Swaps in an antibody Fv against a bacterial GIY-YIG domain

A lone tryptophan sits on a helix at the binding site of the target, a bacterial GIY-YIG domain-containing protein. Around it lie charged and hydrophobic residues from helices, strands and loops. Every structure and binding effect described here is a computational prediction, not a measurement.

Target sequence: MSIKLPYYVYFLQSIKHGSFYIGVTNNIERRIKEHNRGQSKSTVTKRPWELKKIEKFSSIEEAYQRERWLKRQKSRIIIEKIIEDKNNIGE

Starting Fv: VH: EVQLLQSGAELVRPGALVKLSCKASGFSFFNYHIHWVKQRPEQGLEWFGWINPLSGSTIYDPKFQGKASITADTSSNTAYLQLSSLTSEDTAVYYCAGENIVYNRVGYWGQGTSVTVSS VL: DVLMTQTPLSLPVSLGDQASISCRSSQSLLILFNFTLLEWYLQKPGQSPKLLIYKVSNRASGVPDRFSGSGSGTDFTLKISRVEAEDLGVYYCFQNTMLLSTFGGGTKLEIK

Structure prediction before any mutation:
């Protein structure tokens, strides 16, 4: 049986600009390389990008629903809270 | 305070069906997936599957497809595990566990529900 | 399913010793070093599992700093720098990286 990977909502932050990008993929490493190689129009001008966070889902529809919800917030504060959660400190 | 409170112990006969509950308090299901885990007497932990309570989407370990059905009710913040066609192999403690999808960790565990299948 | 193999199955120690528990996956769990969903749990007799480490190396809230996790790809390690009596029990690794999650078989930490 092939091992299936989850779908991810991922959060990038521009190293030089500080802006955020939110996307969906089933292959984090490939997708980040694509962004940093200039293969996505929406992210090419603010390269390089650093992966800050992922959220794991079992279906692409769930990942897209989450992505849409996140983009609708239009709040840097909400995105920063999601990204700034400390790996060493839980809820 | 975040808690997962599971339903009480079950003593059932072979072939029966049982539905276990796992009630979340101190948080809503918005950012959580609920896992179910089996532990037979003196054995290790076995992962069953998980549910996204908001969407109802589930994933099961193939070993438990047809045996287990995972559901959730967001209005009561409760997840459910239904086990069918019970046999002695189903005698175990069943745990629910909450994964915060934002922080990528399964940090909250219920106290477990003991199911005993006795002929 | 990704097979998670823990060694040793039983680890007798004296209090104050360093303990090291290994977990190996049958496939690479590498997304990026910081985002592999690999967790360690301690289960004491009669209790639910308790999260110790998440994402390979991050201590959960309230977990003493004598616990540390490390590893990448297929090989992961939990270390306890100075074993205390409260640390005794069964340790499990758990991968939540793939769509189907799996536990290791467990390692019993016990006094020799």
């Amino acid at each position: 049986m092939s091992i299936k990977l989850p779908y991810y909502v991922y959060f990038l932050q521009s190293i030089k600009h500080g802006s955020f990008y939110i996307g969906v993929t089933n292959n984090i490493e490939r997708r980040i390389k694509e962004h940093n190689r200039g293969q996505s129009k929406s992210t090419v001008t603010k390269r390089p990008w650093e992966l800050k966070k992922i959220e794991k889902f079992s279906s692409i529809e769930e990942a897209y629903q989450r992505e849409r919800w996140l983009k609708r917030q239009k709040s840097r504060i909400i995105i920063e809270k999601i990204i700034e959660d400390k790996n060493n400190i839980g809820e | 305070e975040v808690q997962l409170l599971q339903s009480g112990a079950e003593l059932v006969r072979p072939g029966a069906l049982v539905k276990l509950s796992c009630k979340a308090s101190g948080f809503s299901f918005f950012n959580y997936h609920i896992h179910w885990v089996k532990q037979r007497p003196e054995q290790g932990l076995e992962w069953f599957g998980w549910i996204n309570p908001l969407s109802g989407s589930t994933i099961y370990d193939p070993k438990f497809q047809g045996k287990a059905s995972i559901t959730a009710d967001t209005s009561s913040n409760t997840a459910y595990l239904q086990l069918s066609s019970l046999t002695s192999e189903d005698t175990a403690v069943y745990y629910c566990a909450g994964e915060n999808i934002v922080y990528n960790r399964v940090g909250y565990w219920g106290q477990g529900t003991s199911v005993t299948v006795s002929s | 399913d990704v097979l998670m193999t823990q060694t040793p199955l039983s680890l007798p120690v004296s209090l104050g010793d360093q303990a090291s528990i290994s977990c190996r996956s049958s496939q690479s769990l590498l997304i990026l070093f910081n985002f592999t969903l690999l967790e360690w749990y301690l289960q004491k007799p009669g209790q639910s599992p308790k999260l110790l480490i998440y994402k390979v190396s991050n201590r959960a809230s309230g977990v003493p700093d004598r616990f540390s996790g490390s590893g990448s790809g297929t090989d992961f390690t939990l270390k306890i720098s100075r074993v205390e009596a409260e640390d005794l029990g069964v340790y499990y690794c758990f991968q939540n990286t793939m769509l189907l999650s799996t536990f290791g078989g467990g390692t019993k930490l016990e006094i020799k």

HC and LC mark the binder's heavy and light chains, and residues without a prefix belong to the target. Numbering is sequential along each chain. The baseline is the best design so far, and each mutant is built on it.

Mutant 1. HC Arg105Tyr changes a CDR-H3 residue that rests against Gly90, near the target's C-terminus. Applied to this binder, the swap is predicted to benefit binding, and it enters the baseline. The tyrosine lies against Ile89, and LC Leu32 gains contact with Glu29. An aromatic ring may suit the hydrophobic isoleucine better than a charged group does.

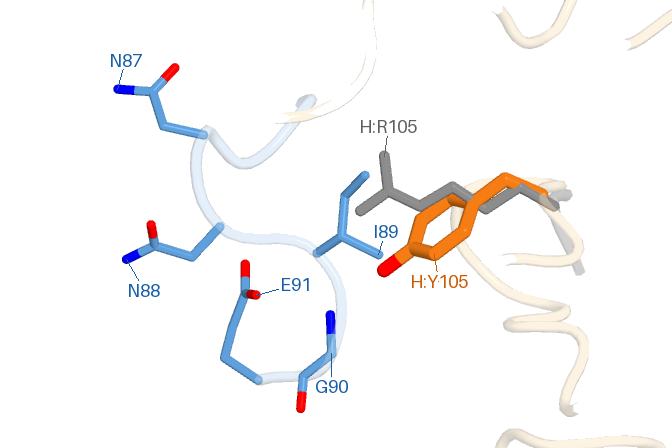
HC Arg105Tyr beside target residues Asn87 to Glu91, with the old side chain gray, the new one orange and the target's residues blue. Dashes in these pictures mark polar contacts in a single prediction; the discussion ignores those that don't recur across predictions.

Mutant 2. LC Ala60Val alters a CDR-L2 position with no consistent target contact. In this variant, predicted recognition of the target about equals the baseline's, so the alanine stays. The valine reaches Ile89, and HC Tyr103 meets Asn87, but these additions along the terminal loop seem to count for little.

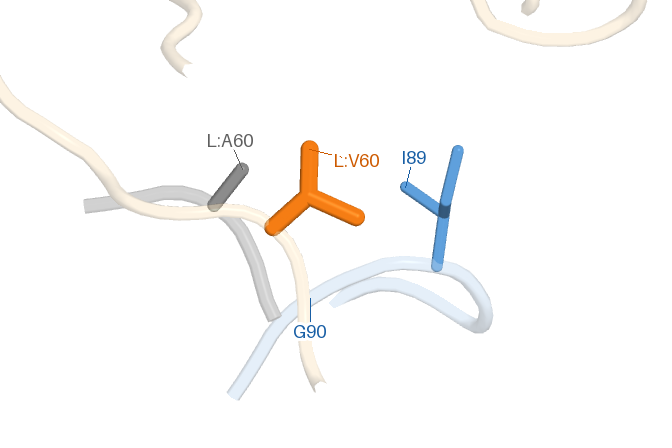
LC Ala60Val with target Ile89 and Gly90.

Mutant 3. HC Tyr103Gln removes a CDR-H3 ring that lies across Lys53, Glu84, Asp85 and Lys86 and hydrogen-bonds to the Lys81 backbone. For this swap, computed binding is lower, and it is dropped. The glutamine only hydrogen-bonds to Asn87. New contacts form elsewhere, including a bond from HC Asn104 to Lys53, but apparently cannot replace the tyrosine's broad coverage.

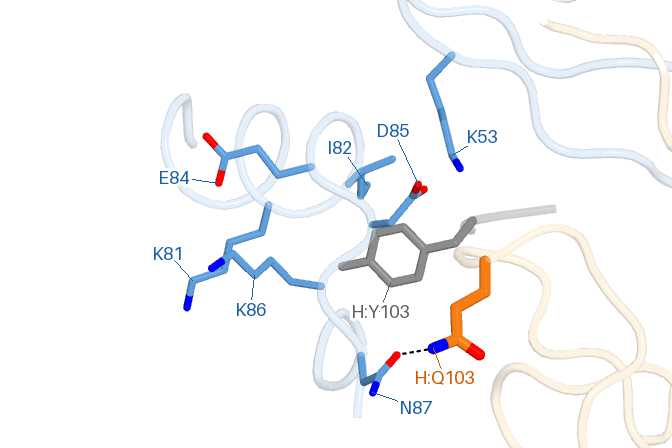
HC Tyr103Gln with target Lys53, Lys81, Ile82 and Glu84 to Asn87.

Mutant 4. HC Asn52His replaces a CDR-H2 residue that sits against helical Glu62 and hydrogen-bonds to it. The model suggests that this swap strongly disfavors complex formation, and it is discarded. No reliable pose emerges, so contacts cannot explain the loss. A rigid ring may simply fit poorly where the small amide sat.

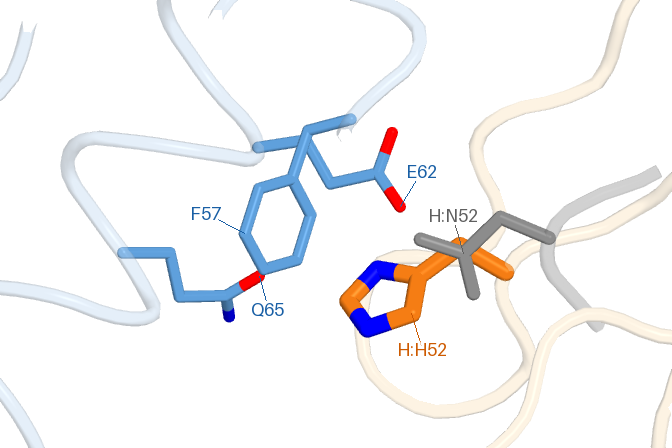
HC Asn52His with target Phe57, Glu62 and Gln65.

Mutant 5. HC Asn52Arg puts a positive charge in place of the same partner of Glu62. According to the prediction, this variant binds worse than the baseline, so the asparagine remains. The arginine forms a salt bridge with Glu62, hydrogen-bonds to its backbone and to Gln65, and touches Phe57. However, HC Ser55 no longer packs against Glu62. The long side chain may crowd a loop that works best close to the helix.

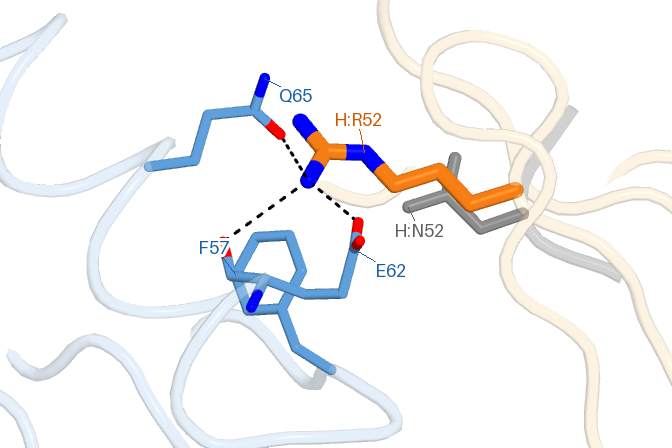
HC Asn52Arg with target Phe57, Glu62 and Gln65.

Mutant 6. HC Ser55Arg changes another CDR-H2 residue that touches and hydrogen-bonds to Glu62. In this binder, the swap is predicted to be detrimental to binding and is not kept. The arginine still leans on Glu62, but its hydrogen bond goes to Gln65. Opposite charge alone seems a poor substitute for the serine's direct bond to the carboxylate.

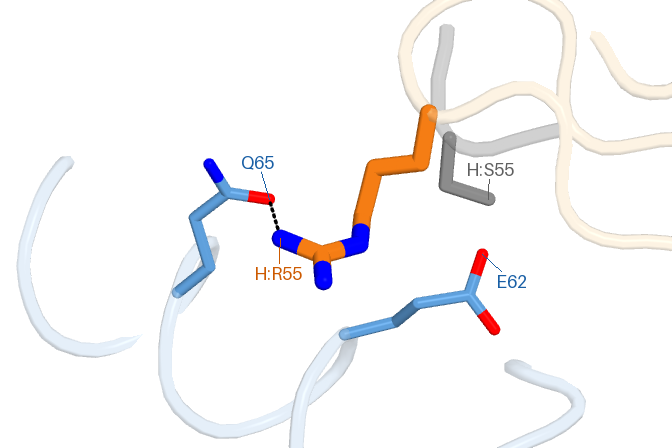
HC Ser55Arg with target Glu62 and Gln65.

Mutant 7. HC Ser57Asn and LC Leu32Met come together. The CDR-H2 serine only grazes Ser58, Ser59 and Glu62, while the CDR-L1 leucine contacts Ile28, Glu29, Ile32 and Leu51. In this variant, modelled recognition improves over the baseline, and both swaps are carried forward.

The asparagine hydrogen-bonds to Ser59 and Glu62, and the methionine keeps the helix contacts while leaving Leu51 in this model. LC Ile31 gains Ile54, and LC Leu99 gains Leu5. The amide's extra reach is a plausible reason for the gain, but neither swap is tested alone.

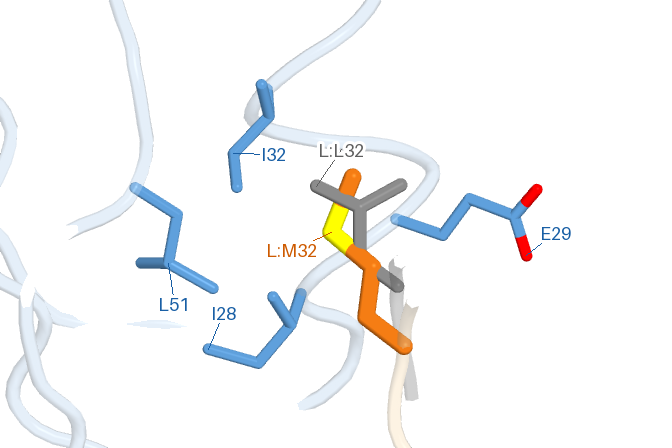
LC Leu32Met with target Ile28, Glu29, Ile32 and Leu51.

Mutant 8. HC Val102Thr adds a hydroxyl to a CDR-H3 position that packs against Ile82. Predicted binding is higher, and the swap joins the baseline. The threonine keeps Ile82, contacts Lys53 and Glu55, and hydrogen-bonds to Glu55, which HC Ile101 now touches too. Threonine has nearly the shape of valine, so it probably preserves the fit while offering the acid a polar partner.

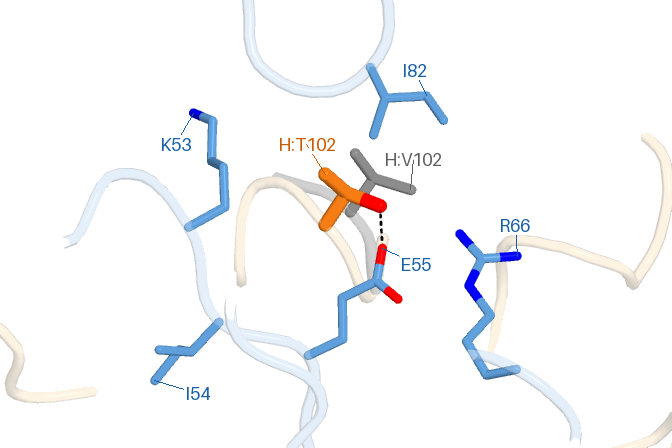
HC Val102Thr with target Lys53, Ile54, Glu55, Arg66 and Ile82.

Mutant 9. HC Tyr103Arg replaces the ring that now touches Lys53 and Asp85 and hydrogen-bonds to the Glu84 backbone. The swap likely leaves complex formation about unchanged in the model, and the tyrosine stays. The arginine loses the packing but keeps the backbone bond. Its reach and its charge near an acidic loop may compensate in a way that glutamine cannot.

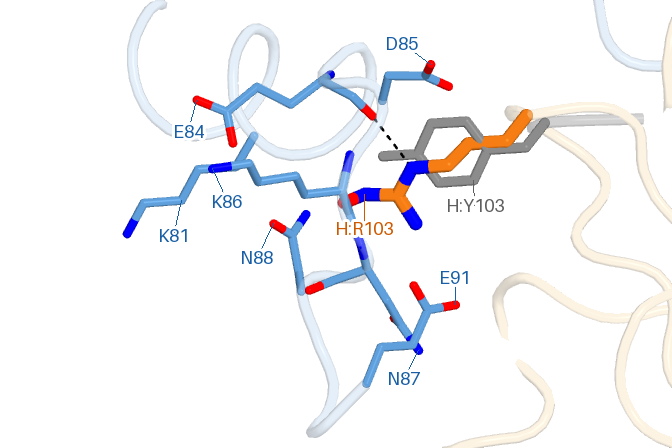
HC Tyr103Arg with target Lys81, Glu84 to Asn88 and Glu91.

Mutant 10. HC Asn52Thr shortens a partner of Glu62, while LC Phe35Gln removes a CDR-L1 ring that covers Leu51 and Ile54. The prediction has this variant binding worse than the baseline, and neither swap is kept.

The threonine retains the hydrogen bond without the packing, and the glutamine touches only Ile54. The pose shifts: HC Glu99 gains a salt bridge to Lys56, while HC Phe30 loses its backbone bond to Arg66 and CDR-H3 loosens around Lys53 and Glu55. Reduced packing at either swapped position could be responsible.

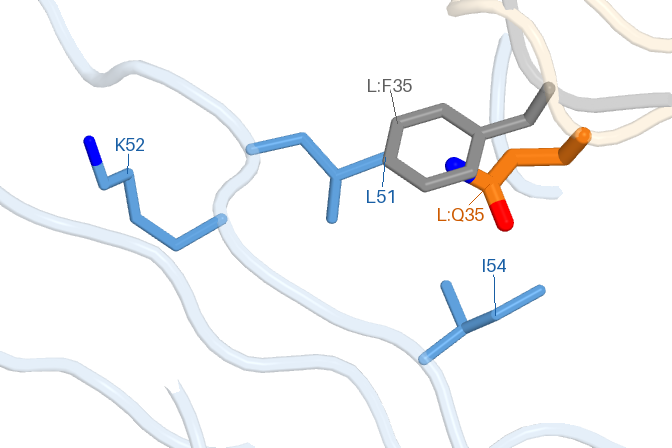
LC Phe35Gln with target Leu51, Lys52 and Ile54.

Mutant 11. HC Ile101Leu moves the branch point of a CDR-H3 side chain lying on Glu55 and Phe57. Applied to the baseline, the swap is predicted to be highly detrimental to binding, and it is dropped. The leucine touches the same residues, although HC Thr102 loses its packing on Glu55. The contacts hardly explain so large an effect. Isoleucine's branch next to the backbone may help hold the loop's shape.

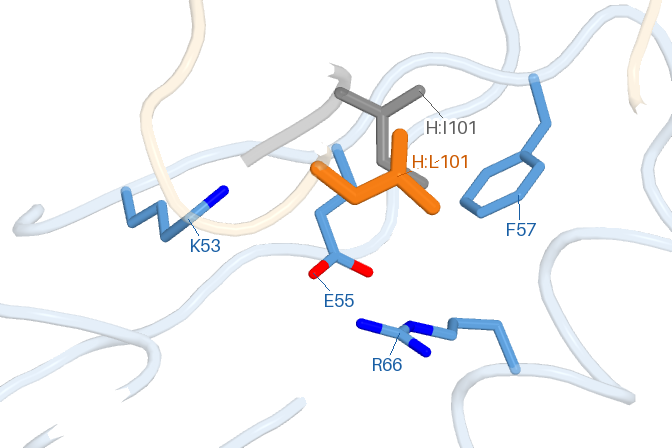
HC Ile101Leu with target Lys53, Glu55, Phe57 and Arg66.

Mutant 12. LC Met98Gln changes a CDR-L3 residue whose backbone hydrogen-bonds to Lys56. Computed recognition of the target roughly matches the baseline's, and the methionine stays. The glutamine makes the same bond, as expected for a contact that does not use the side chain.

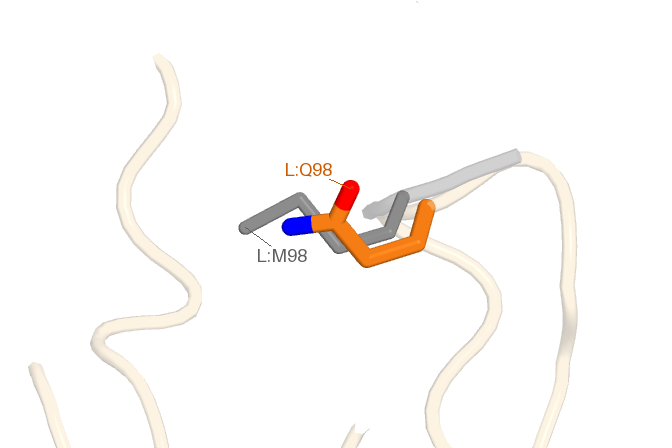
LC Met98Gln, with no target residue near enough to be drawn.

Mutant 13. HC Tyr103Arg returns alongside LC Leu30His. The tyrosine contacts Lys53, Asp85 and the Glu84 backbone, while the CDR-L1 leucine has no lasting partner. For this pair, predicted binding is steady, and the baseline stands. The arginine keeps the backbone bond and forms a salt bridge with Asp85, and the histidine hydrogen-bonds to Glu29. Such polar contacts may barely repay the cost of displacing water.

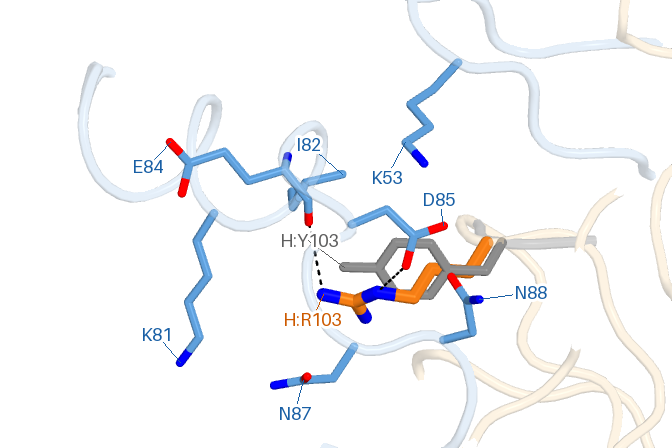
HC Tyr103Arg with target Lys53, Lys81, Ile82, Glu84, Asp85, Asn87 and Asn88.

Mutant 14. HC Thr102Val and HC Tyr105Leu both alter CDR-H3. The threonine contacts Lys53, Glu55 and Ile82, and the tyrosine now rests on Gly90. By the prediction, the pair likely disfavors complex formation, so both are set aside. The valine keeps only Ile82, HC Ile101 loses Glu55, and the leucine meets Asn87 and Ile89. Mutant 8 suggests that losing the hydroxyl's bond to Glu55 contributes, but the leucine's share is unknown.

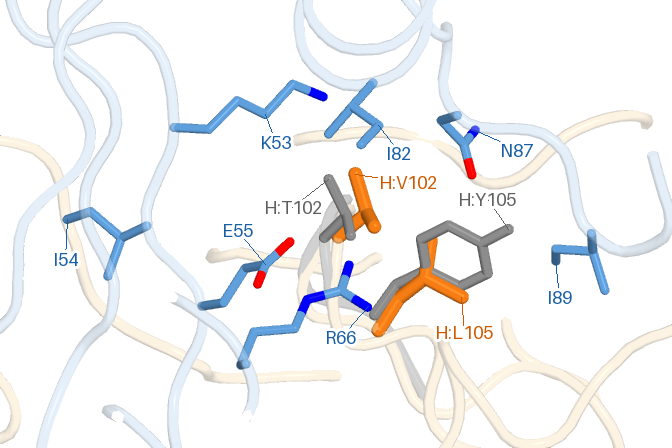
HC Thr102Val and HC Tyr105Leu with target Lys53 to Glu55, Arg66, Ile82, Asn87 and Ile89.

Mutant 15. HC Ile101Asn and HC Thr102Ile exchange the polar and hydrophobic roles of neighbors that together cover Lys53, Glu55, Phe57 and Ile82. According to the prediction, this variant binds far worse than the baseline, and it is discarded.

The asparagine only brushes Glu55, Lys56 and Phe57. The new isoleucine touches Ile82 and bonds to Lys53 through its backbone, but offers Glu55 no hydrogen bond. Backbone bonds from HC Phe30 to Arg66 and from LC Met98 to Lys56 also disappear. Earlier mutants suggest that both positions are sensitive, though their effects cannot be separated here.

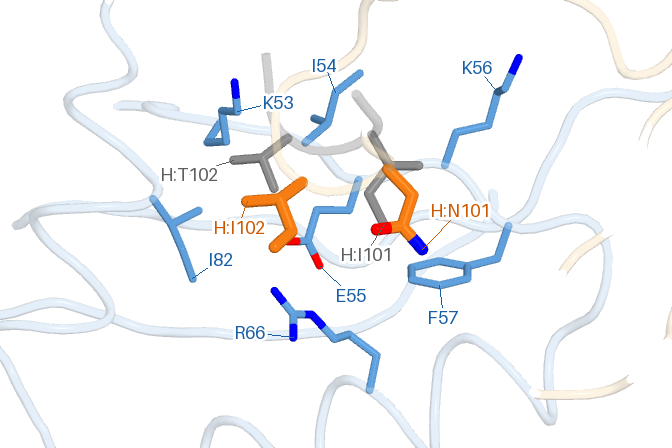
HC Ile101Asn and HC Thr102Ile with target Lys53 to Phe57, Arg66 and Ile82.

The best design overall is mutant 8, which carries HC Ser57Asn, HC Val102Thr, HC Arg105Tyr and LC Leu32Met. It is predicted to bind far better than the starting Fv, with moderate confidence in the modelled interface.

Final Fv: VH: EVQLLQSGAELVRPGALVKLSCKASGFSFFNYHIHWVKQRPEQGLEWFGWINPLSGNTIYDPKFQGKASITADTSSNTAYLQLSSLTSEDTAVYYCAGENITYNYVGYWGQGTSVTVSS VL: DVLMTQTPLSLPVSLGDQASISCRSSQSLLIMFNFTLLEWYLQKPGQSPKLLIYKVSNRASGVPDRFSGSGSGTDFTLKISRVEAEDLGVYYCFQNTMLLSTFGGGTKLEIK

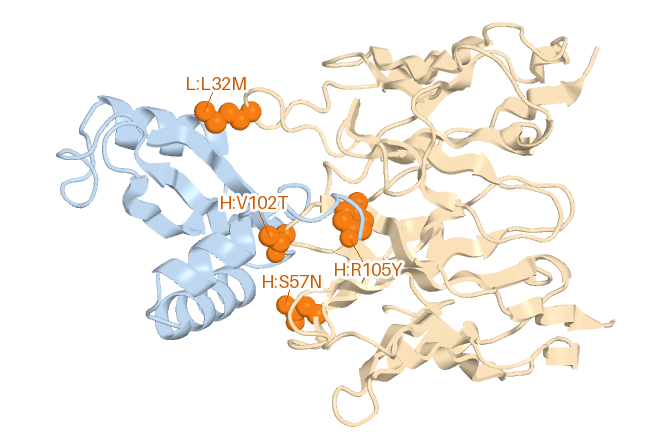
The whole final complex, with the target pale blue, the binder pale orange and the side chains that differ from the start as orange spheres.

The predictions favor a binder that fits closely along the strand from Lys53 to Phe57. They prefer isoleucine at HC 101 against Phe57, and threonine at HC 102 between Glu55 and Ile82. Around Glu62 they favor compact, neutral hydrogen-bonding side chains, as in HC Asn52, Ser55 and Asn57. HC 103 takes tyrosine or arginine reaching toward Glu84 and Asp85, and HC 105 does better with tyrosine than with arginine.

Hydrophobic LC Ile31, Met32 and Phe35 cover the patch formed by Ile28, Ile32, Leu51 and Ile54, though their individual worth is not established. HC Phe30 on Trp69, HC Asn104 at the Ile54 backbone and LC Asn96 at Lys56 persist from the start but are untested.

The predictions argue against bulky side chains at HC 52 and 55, even when their charge complements Glu62. They also disfavor glutamine at HC 103, removing the hydroxyl at HC 102, and even a conservative leucine at HC 101. Extra contacts at LC 30 or LC 60 bring no evident gain.